User: A histidine sits amid basic residues in a helix of my target, a DUF6883 domain-containing protein from Chromatiaceae. What does this site want from an antibody Fv?

Target: MRLPNANRAAIRPEKITHYLLSDDHPAGRHKARFFRACGFSKAAWKQLEAALLQHAVEHPVYEEQSTPFGVSYAIDGPLPSPDGRAPSIRAIWFLESGQNAPQFVTAYPLKARRN

Starting Fv: VH: EVQLQQSGPELVQPGASVKISCKTSGYPFTELEIHWVKQSHGKSLEWIGGIITEFAIASYKQSFKDKATLTVDKSSSTAYMELNSLTSEDSAVYYCATESGDYWGQGTLVTVSA VL: DILLTQSPAILSVSPGERVSFSCRASQSGGNLLHWFQQRINGSPRLLIEYMDKLKSGIPSRFSGSGSGTDFTLTINSVESEDIADYYCQQELYWPYTFGSGTKLEIK

Predicted structure:
């Protein structure tokens, strides 16, 4: 299964600049350390935006979860990054009831699986 | 300053369920992620899961997916964890905390006894 | 899951001594490693985040260091109030995990 309406997916710019790339956000700053270590920066924040949007289009939904307010979708896959590592991440998207565009919620690294 | 106030101790029978509350104050609730941690007597801390309060999106460590259910009530700025089908292995102190680890509740002792 | 192995399980030292707590990660992954103190009957307290950044309000006798998979918490001159359990935690890879803990005892 793919993210519903993935081509309409949106990320509020503040989720990138004030959450995923911010040292100060109480829920996001540990994630910000990860994304900056991959080479993403506030000055070029649109690189992270584009990478997350493409990740949502390219990878299947790992898990969906119904909530009282809509449906969340977890998408797992490699995220191309400026440092060239392409670490595996889980990105969480939310389709609010009555809306047609998924909204970005959060993203975090996944452990690399050993074969 | 974020403050997390948990509900009081629970003494319950095997097979029952318990619901622990974590009321927050001092910061907008929907800006937080609330995480839950188990500490059995004499043992280390074990992460259970976390909830993104804005959308009520819960994530669980695999071993807790069938044991714990995380929910929120935005109108009271309260996160909840329900533990089902309790056994003696579930006896522990349970903490809520912000994702950053900066702020922790005082802990809720759950004792499961025959 | 990332396994965090703390050693030794118990450290017993005299007041004023320097003590070091070891945390070894099963996989290298950066510096998103944190240290917590837990006094008896207390909640965990964040001491150091990001391997070496001391939290506001924590005494300067505490410090953190490390590289690769090996991380260290150090107390330069142990005080009686430092009697506690100490845990490392990683938040780099989901699911987040805690170390096994090291108990500090003061003679």
């Amino acid at each position: 299964m793919r993210l519903p309406n993935a081509n309409r997916a949106a990320i509020r710019p503040e989720k990138i600049t004030h959450y995923l790339l911010s040292d100060d956000h109480p829920a996001g700053r540990h994630k910000a350390r990860f994304f900056r270590a991959c080479g993403f920066s506030k000055a070029a924040w649109k690189q992270l935006e584009a990478a997350l949007l493409q990740h949502a289009v390219e990878h299947p939904v790992y898990e969906e979860q119904s909530t009282p307010f809509g449906v969340s979708y977890a998408i797992d896959g490699p995220l191309p990054s400026p440092d060239g590592r392409a670490p595996s991440i889980r990105a969480i998207w939310f389709l609010e009831s009555g809306q047609n565009a998924p909204q970005f919620v959060t993203a975090y690294p996944l452990k690399a699986r050993r074969n | 300053e974020v403050q997390l106030q948990q509900s009081g101790p629970e003494l319950v029978q095997p097979g029952a369920s318990v619901k622990i509350s974590c009321k927050t104050s001092g910061y907008p609730f929907t800006e937080l992620e609330i995480h839950w941690v188990k500490q059995s007597h004499g043992k280390s801390l074990e992460w259970i899961g976390g909830i993104i309060t804005e959308f009520a999106i819960a994530s669980y460590k695999q071993s807790f997916k069938d044991k714990a259910t995380l929910t929120v009530d935005k109108s009271s700025s309260t996160a909840y964890m329900e533990l089902n089908s309790l056994t003696s292995e579930d006896s522990a102190v349970y903490y809520c905390a912000t994702e950053s680890g900066d702020y922790w509740g005082q802990g809720t002792l759950v004792t499961v006894s025959a | 899951d990332i396994l965090l192995t703390q050693s030794p399980a118990i450290l017993s030292v005299s007041p004023g001594e320097r003590v070091s707590f070891s945390c070894r990660a099963s996989q290298s992954g950066g510096n998103l490693l944190h240290w917590f103190q837990q006094r008896i009957n207390g909640s965990p307290r964040l001491l150091i985040e990001y391997m070496d950044k001391l939290k506001s309000g924590i005494p300067s006798r505490f410090s953190g260091s490390g590289s690769g998979t090996d991380f260290t918490l150090t107390i330069n001159s142990v005080e009686s109030e430092d009697i506690a359990d100490y845990y490392c935690q990683q938040e780099l890879y989901w699911p987040y995990t805690f170390g096994s803990g090291t108990k500090l005892e003061i003679k």

Advisor: All structures and binding effects here are computed, not measured, and may be mistaken. That histidine is target His30. Numbering is sequential along each chain, without an antibody scheme, and residues with no heavy-chain or light-chain label belong to the target. The starting Fv is the current lead until a variant surpasses it.

User: What do heavy-chain Glu33→Asp and light-chain Glu91→Ser and Tyr93→Ser do?

Advisor: They are expected to reduce affinity sharply. Originally, heavy-chain Glu33 binds Tyr19 and Lys31, light-chain Glu91 hydrogen-bonds to His30, and light-chain Tyr93 rests against Leu110 and Lys111. The variant cannot be placed reliably, leaving the cause unclear.

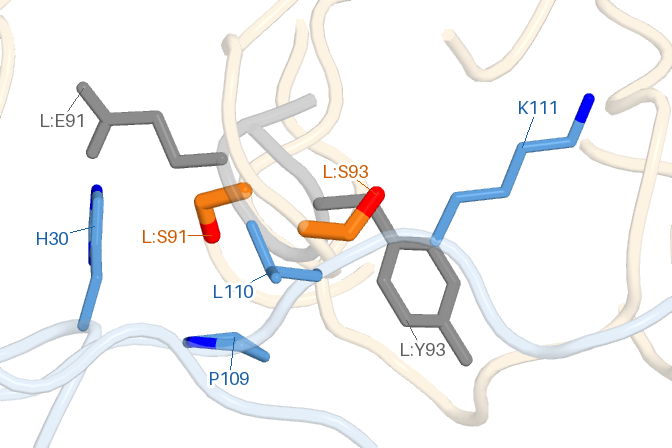
Light-chain Tyr93→Ser and Glu91→Ser, old side chains gray and new orange, near target His30, Leu110 and Lys111 in blue. In every panel, a dashed line is a polar contact in that particular model; the text counts only contacts that most of the models share.

User: And heavy-chain Glu54→Tyr with Ser100→Gln?

Advisor: This pair is expected to reduce affinity greatly. It removes CDR-H2's salt bridge to Lys15 and enlarges a CDR-H3 residue whose backbone bonds to His30. Lost charge or crowding could matter, but no dependable structure emerges.

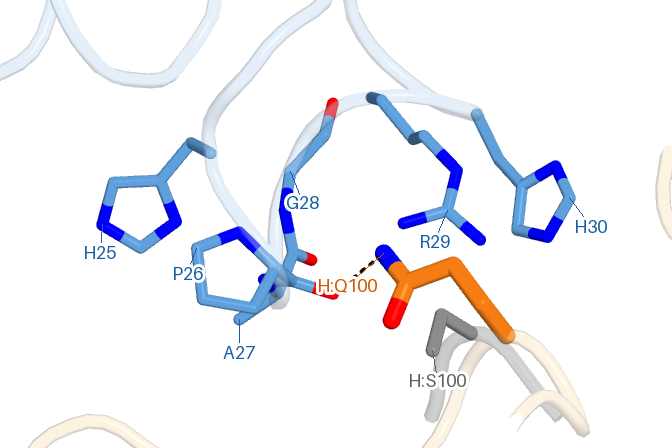
Heavy-chain Ser100→Gln beside target His25 through His30.

User: What about light-chain Asn31→Asp?

Advisor: It is expected to enhance affinity greatly and becomes the current lead. This CDR-L1 asparagine has no steady partner, whereas aspartate, similar in size but negative, forms a salt bridge with helical Arg33. That pairing probably drives the gain, though hydrogen bonds around His30 also rearrange.

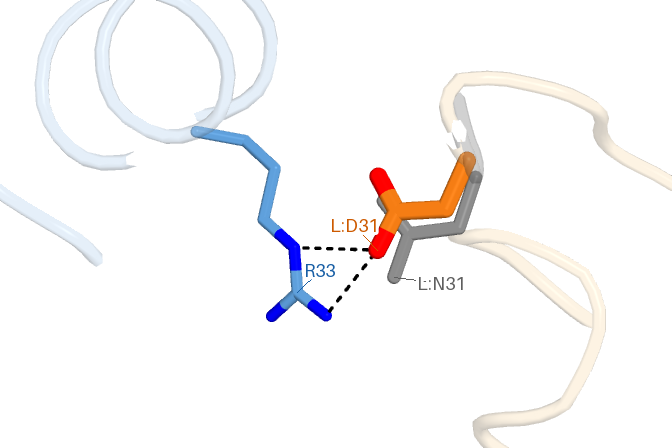
Light-chain Asn31→Asp with target Arg33.

User: How do heavy-chain Asp102→Ile and light-chain Glu49→Ser fare?

Advisor: Together they are expected to reduce affinity severely. Both original acids pair with Arg29, and the framework glutamate also hydrogen-bonds to His30. The new binding arrangement is uncertain, but stripping the arginine of two countercharges is a plausible cause.

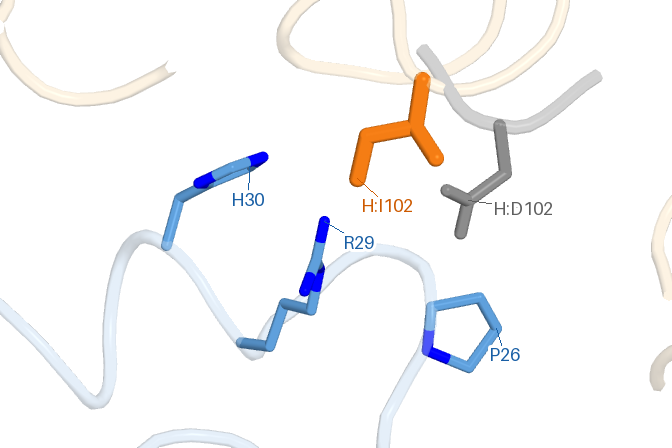
Heavy-chain Asp102→Ile near target Pro26, Arg29 and His30.

User: What happens with heavy-chain Glu31→Gln?

Advisor: The substitution is expected to reduce affinity. Either CDR-H1 side chain only grazes His25 and Ala27, so local contacts explain little. Elsewhere, heavy-chain Ile57 loses touch with Phe94.

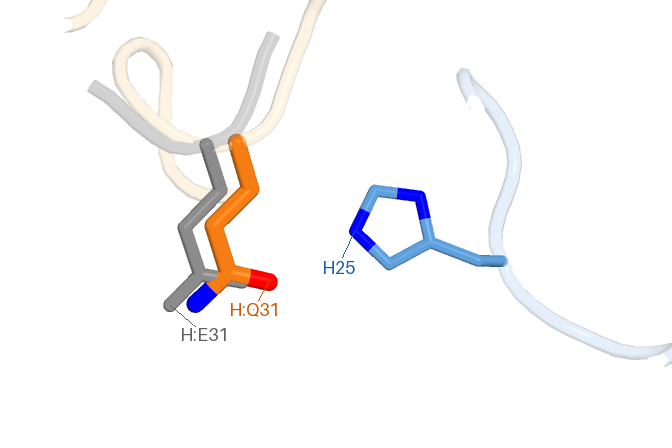
Heavy-chain Glu31→Gln beside target His25.

User: And heavy-chain Glu99→Trp with light-chain Trp94→Met?

Advisor: Predicted affinity stays about level, so the current lead remains. The new CDR-H3 tryptophan lies against Lys31, replacing a salt bridge. The CDR-L3 methionine still meets Tyr108, but the backbone bond to Pro109 disappears. New contacts with Tyr19, His25 and Pro26 may compensate.

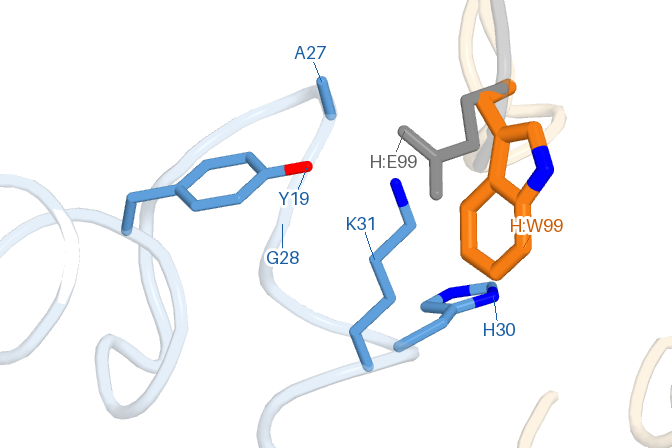
Heavy-chain Glu99→Trp near target Tyr19, Ala27 and Lys31.

User: What does light-chain Asp31→Val do?

Advisor: Valine is expected to reduce affinity. Being nonpolar, it cannot maintain the Arg33 salt bridge, and it finds no other steady partner, which supports a role for negative charge here.

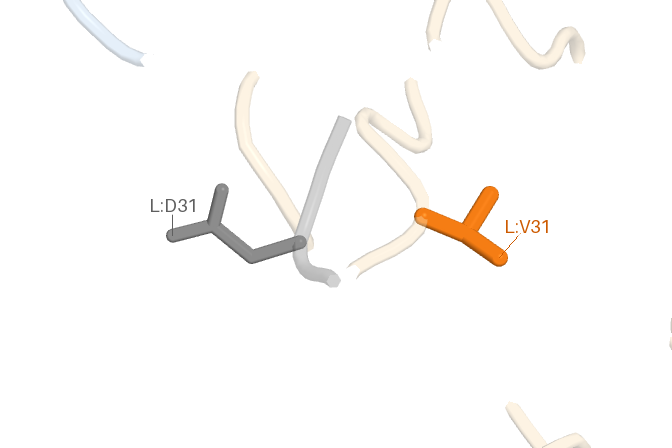
Light-chain Asp31→Val, with the old binder overlaid on the new pose and no target residue close enough to draw.

User: How about heavy-chain Tyr27→Phe with light-chain His34→Asn?

Advisor: This variant is expected to reduce affinity markedly. The phenylalanine retains Pro26 and adds His25. The asparagine, however, scarcely reaches His30, giving up the histidine's packing and hydrogen bond, and light-chain Glu49 loses its bond there too. A looser hold on His30 may be responsible, though neither substitution is isolated.

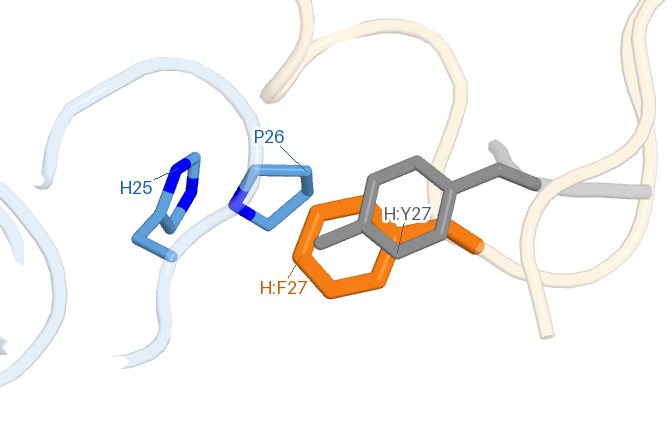
Heavy-chain Tyr27→Phe with target His25 and Pro26.

User: What of heavy-chain Leu32→Ile and Ala58→Leu, plus light-chain Asp31→Gln?

Advisor: They are expected to reduce affinity steeply. The isoleucine only brushes Ala27, like its predecessor, while the new leucine keeps the backbone bond to Gln65 and adds packing. Neutral glutamine forfeits the Arg33 salt bridge, a likely contributor among the three changes.

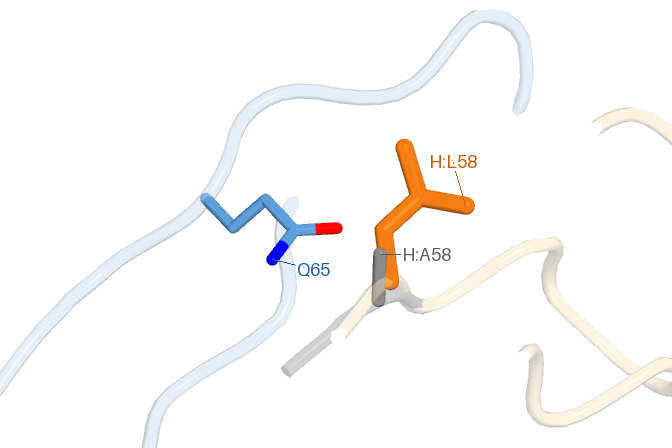
Heavy-chain Ala58→Leu beside target Gln65.

User: And heavy-chain Ile57→Ser and Asp102→Gln with light-chain Tyr93→Val?

Advisor: The combination is expected to reduce affinity greatly. In the current lead, heavy-chain Ile57 covers a largely hydrophobic strand surface of Ser72, Ile92, Phe94 and Val105, presumably a poor match for small, polar serine. An acid facing Arg29 and the ring spanning Pro109 to Lys111 also go. No trustworthy pose is available to separate these effects.

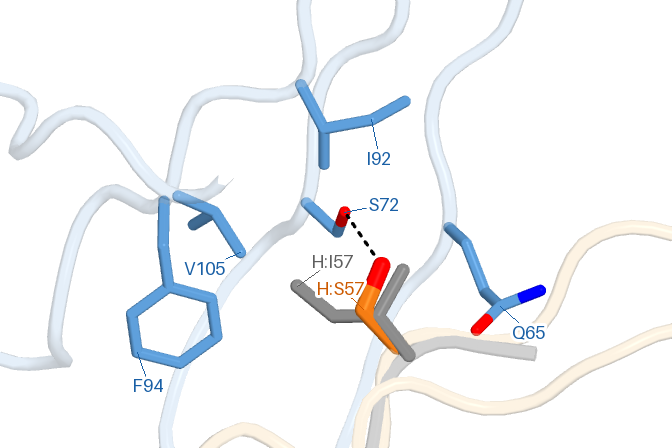
Heavy-chain Ile57→Ser near target Ser72, Ile92, Phe94 and Val105.

User: What follows from heavy-chain Glu33→Asn and light-chain Leu32→Phe?

Advisor: These are expected to reduce affinity. Asparagine trades the Lys31 salt bridge for contact with Ala27. Phenylalanine keeps Arg33 and Phe34 but leaves His30, which also loses hydrogen bonds to light-chain His34 and Glu49. Either change could account for the decline.

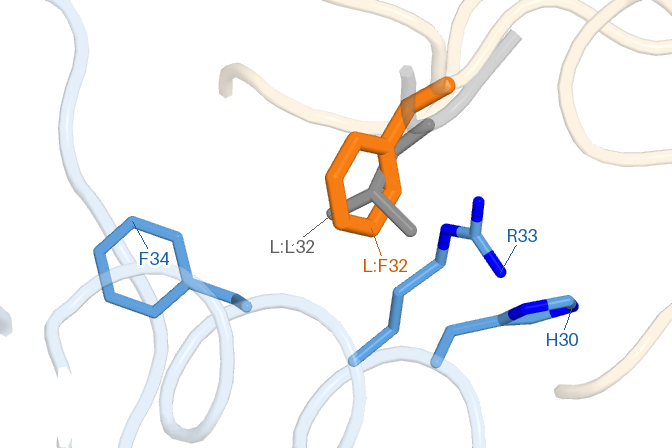
Light-chain Leu32→Phe with target His30, Arg33 and Phe34.

User: How do light-chain Glu91→Ser and Trp94→Pro compare?

Advisor: They are expected to enhance affinity, and both enter the current lead. Serine preserves the hydrogen bond and packing with His30. Proline stays against Tyr108 without the backbone bond to Pro109, while neighbouring light-chain Leu92 gains Phe34 and Pro109. Smaller side chains and proline's rigidity may seat CDR-L3 better, but the credit belongs to the pair.

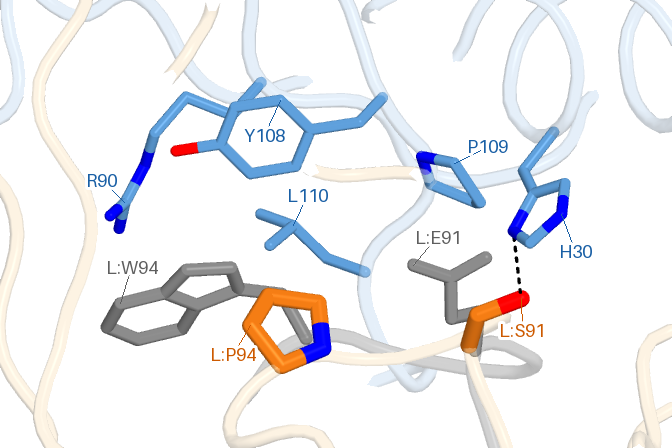
Light-chain Trp94→Pro and Glu91→Ser near target His30, Tyr108 and Pro109.

User: What about light-chain Leu32→Phe with Tyr93→Asp?

Advisor: That pairing is expected to reduce affinity sharply. Phenylalanine touches Phe34 instead of His30 and Arg33, and aspartate retains Leu110 and Lys111 but misses Pro109. Thinner packing on both helix and loop may explain it.

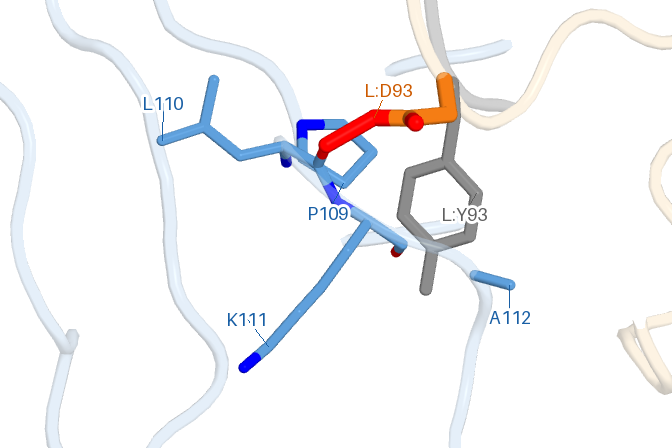
Light-chain Tyr93→Asp beside target Pro109 through Ala112.

User: And heavy-chain Ser100→Asp?

Advisor: It is expected to leave affinity essentially unchanged and is not kept. Serine already hydrogen-bonds to Arg29 and the Pro26 backbone. Aspartate instead makes an Arg29 salt bridge and bonds to the Gly28 and Arg29 backbone. The cost of removing water from another carboxylate may cancel the benefit.

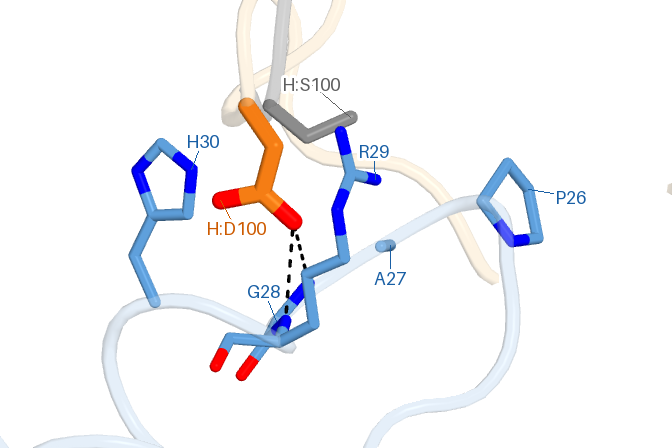
Heavy-chain Ser100→Asp with target Pro26 through His30.

User: What do heavy-chain Leu32→Trp and Phe55→Tyr do alongside light-chain Gly29→Val?

Advisor: The trio is expected to enhance affinity and joins the current lead. Tryptophan's broad ring lies on Pro26 and Ala27, where leucine only skims the latter. Tyrosine keeps Phe94 and Val105, exchanges Gln103 for Glu96, and adds a backbone hydrogen bond to Thr67. Valine makes no lasting contact, so the aromatics seem likelier contributors, though none is tested alone.

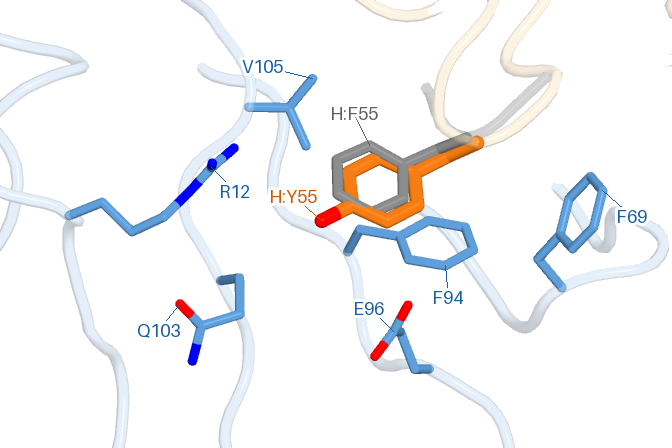
Heavy-chain Phe55→Tyr near target Phe94, Glu96, Gln103 and Val105.

User: How does light-chain Tyr93→Asp fare by itself?

Advisor: Alone, it is expected to reduce affinity greatly. Tyrosine spans Pro109, Leu110 and Lys111, whereas aspartate touches only the lysine, without a salt bridge. Heavy-chain Trp32 also loses its packing. This loop apparently favors a broad ring over an opposite charge.

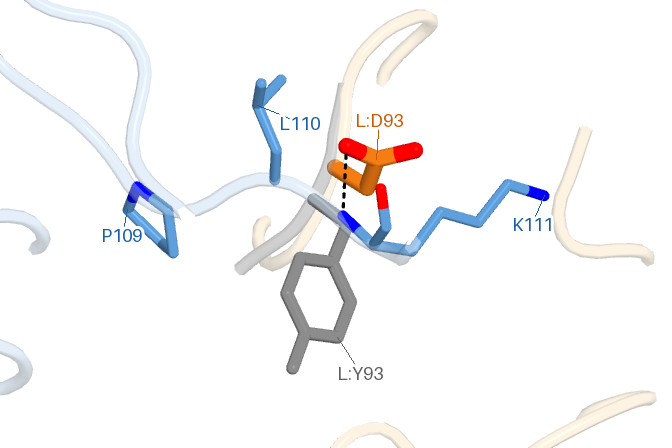
Light-chain Tyr93→Asp with target Pro109, Leu110 and Lys111.

User: And heavy-chain Asp102→Lys with light-chain Ser91→His?

Advisor: They are expected to reduce affinity severely. Lysine reverses the charge and loses the Arg29 salt bridge, while histidine contacts His30 without serine's hydrogen bond. Both losses plausibly contribute.

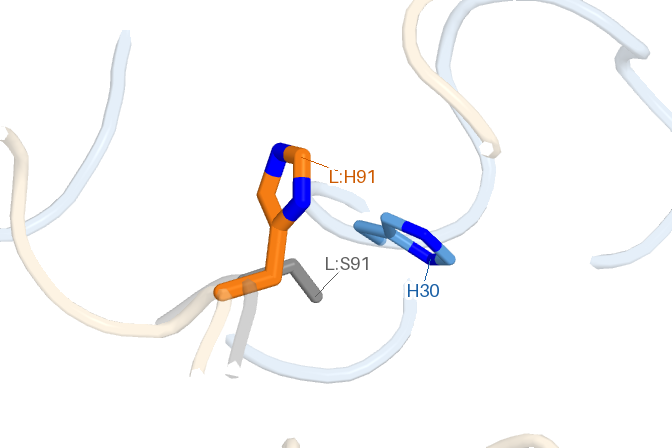
Light-chain Ser91→His beside target His30.

User: Which design stands highest overall?

Advisor: The one carrying heavy-chain Leu32→Trp and Phe55→Tyr with light-chain Gly29→Val, Asn31→Asp, Glu91→Ser and Trp94→Pro. Together these are expected to enhance affinity greatly over the start, and the interface is modelled with confidence.

Sequence: VH: EVQLQQSGPELVQPGASVKISCKTSGYPFTEWEIHWVKQSHGKSLEWIGGIITEYAIASYKQSFKDKATLTVDKSSSTAYMELNSLTSEDSAVYYCATESGDYWGQGTLVTVSA VL: DILLTQSPAILSVSPGERVSFSCRASQSVGDLLHWFQQRINGSPRLLIEYMDKLKSGIPSRFSGSGSGTDFTLTINSVESEDIADYYCQQSLYPPYTFGSGTKLEIK

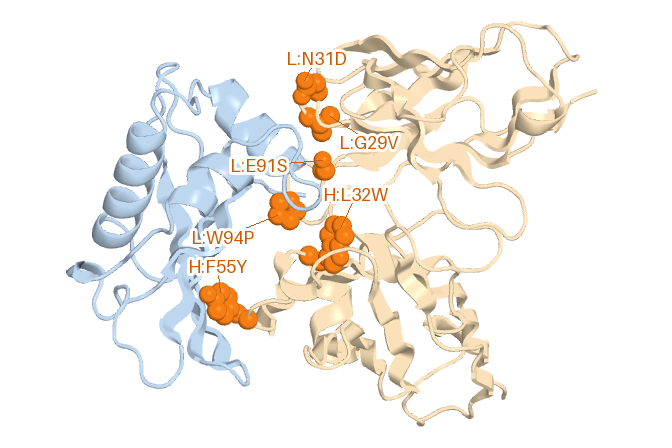
The whole complex, target pale blue and binder pale orange, with side chains that differ from the start as orange spheres.

User: So what does this target want from a binder?

Advisor: The predictions favor acids facing its basic helix: light-chain Asp31 for Arg33, heavy-chain Asp102 and light-chain Glu49 for Arg29, and heavy-chain Glu33 for Lys31. Only the first is tested in isolation, and a further acid beside Arg29 brings no clear gain. Around His30, they favor packing and hydrogen bonds from light-chain Leu32, His34, Glu49 and a small Ser91.

On the flanks, they favor aromatic or hydrophobic side chains: light-chain Tyr93 along Pro109 to Lys111 and, on evidence from combined substitutions, heavy-chain Tyr55 and Ile57 over Phe94 and Val105, heavy-chain Trp32 on Pro26, and light-chain Pro94 against Tyr108. They argue against neutralizing or reversing the acids named above, swapping the partners of His30 for ones that lose their hold, and putting small polar residues in place of light-chain Tyr93 or heavy-chain Ile57.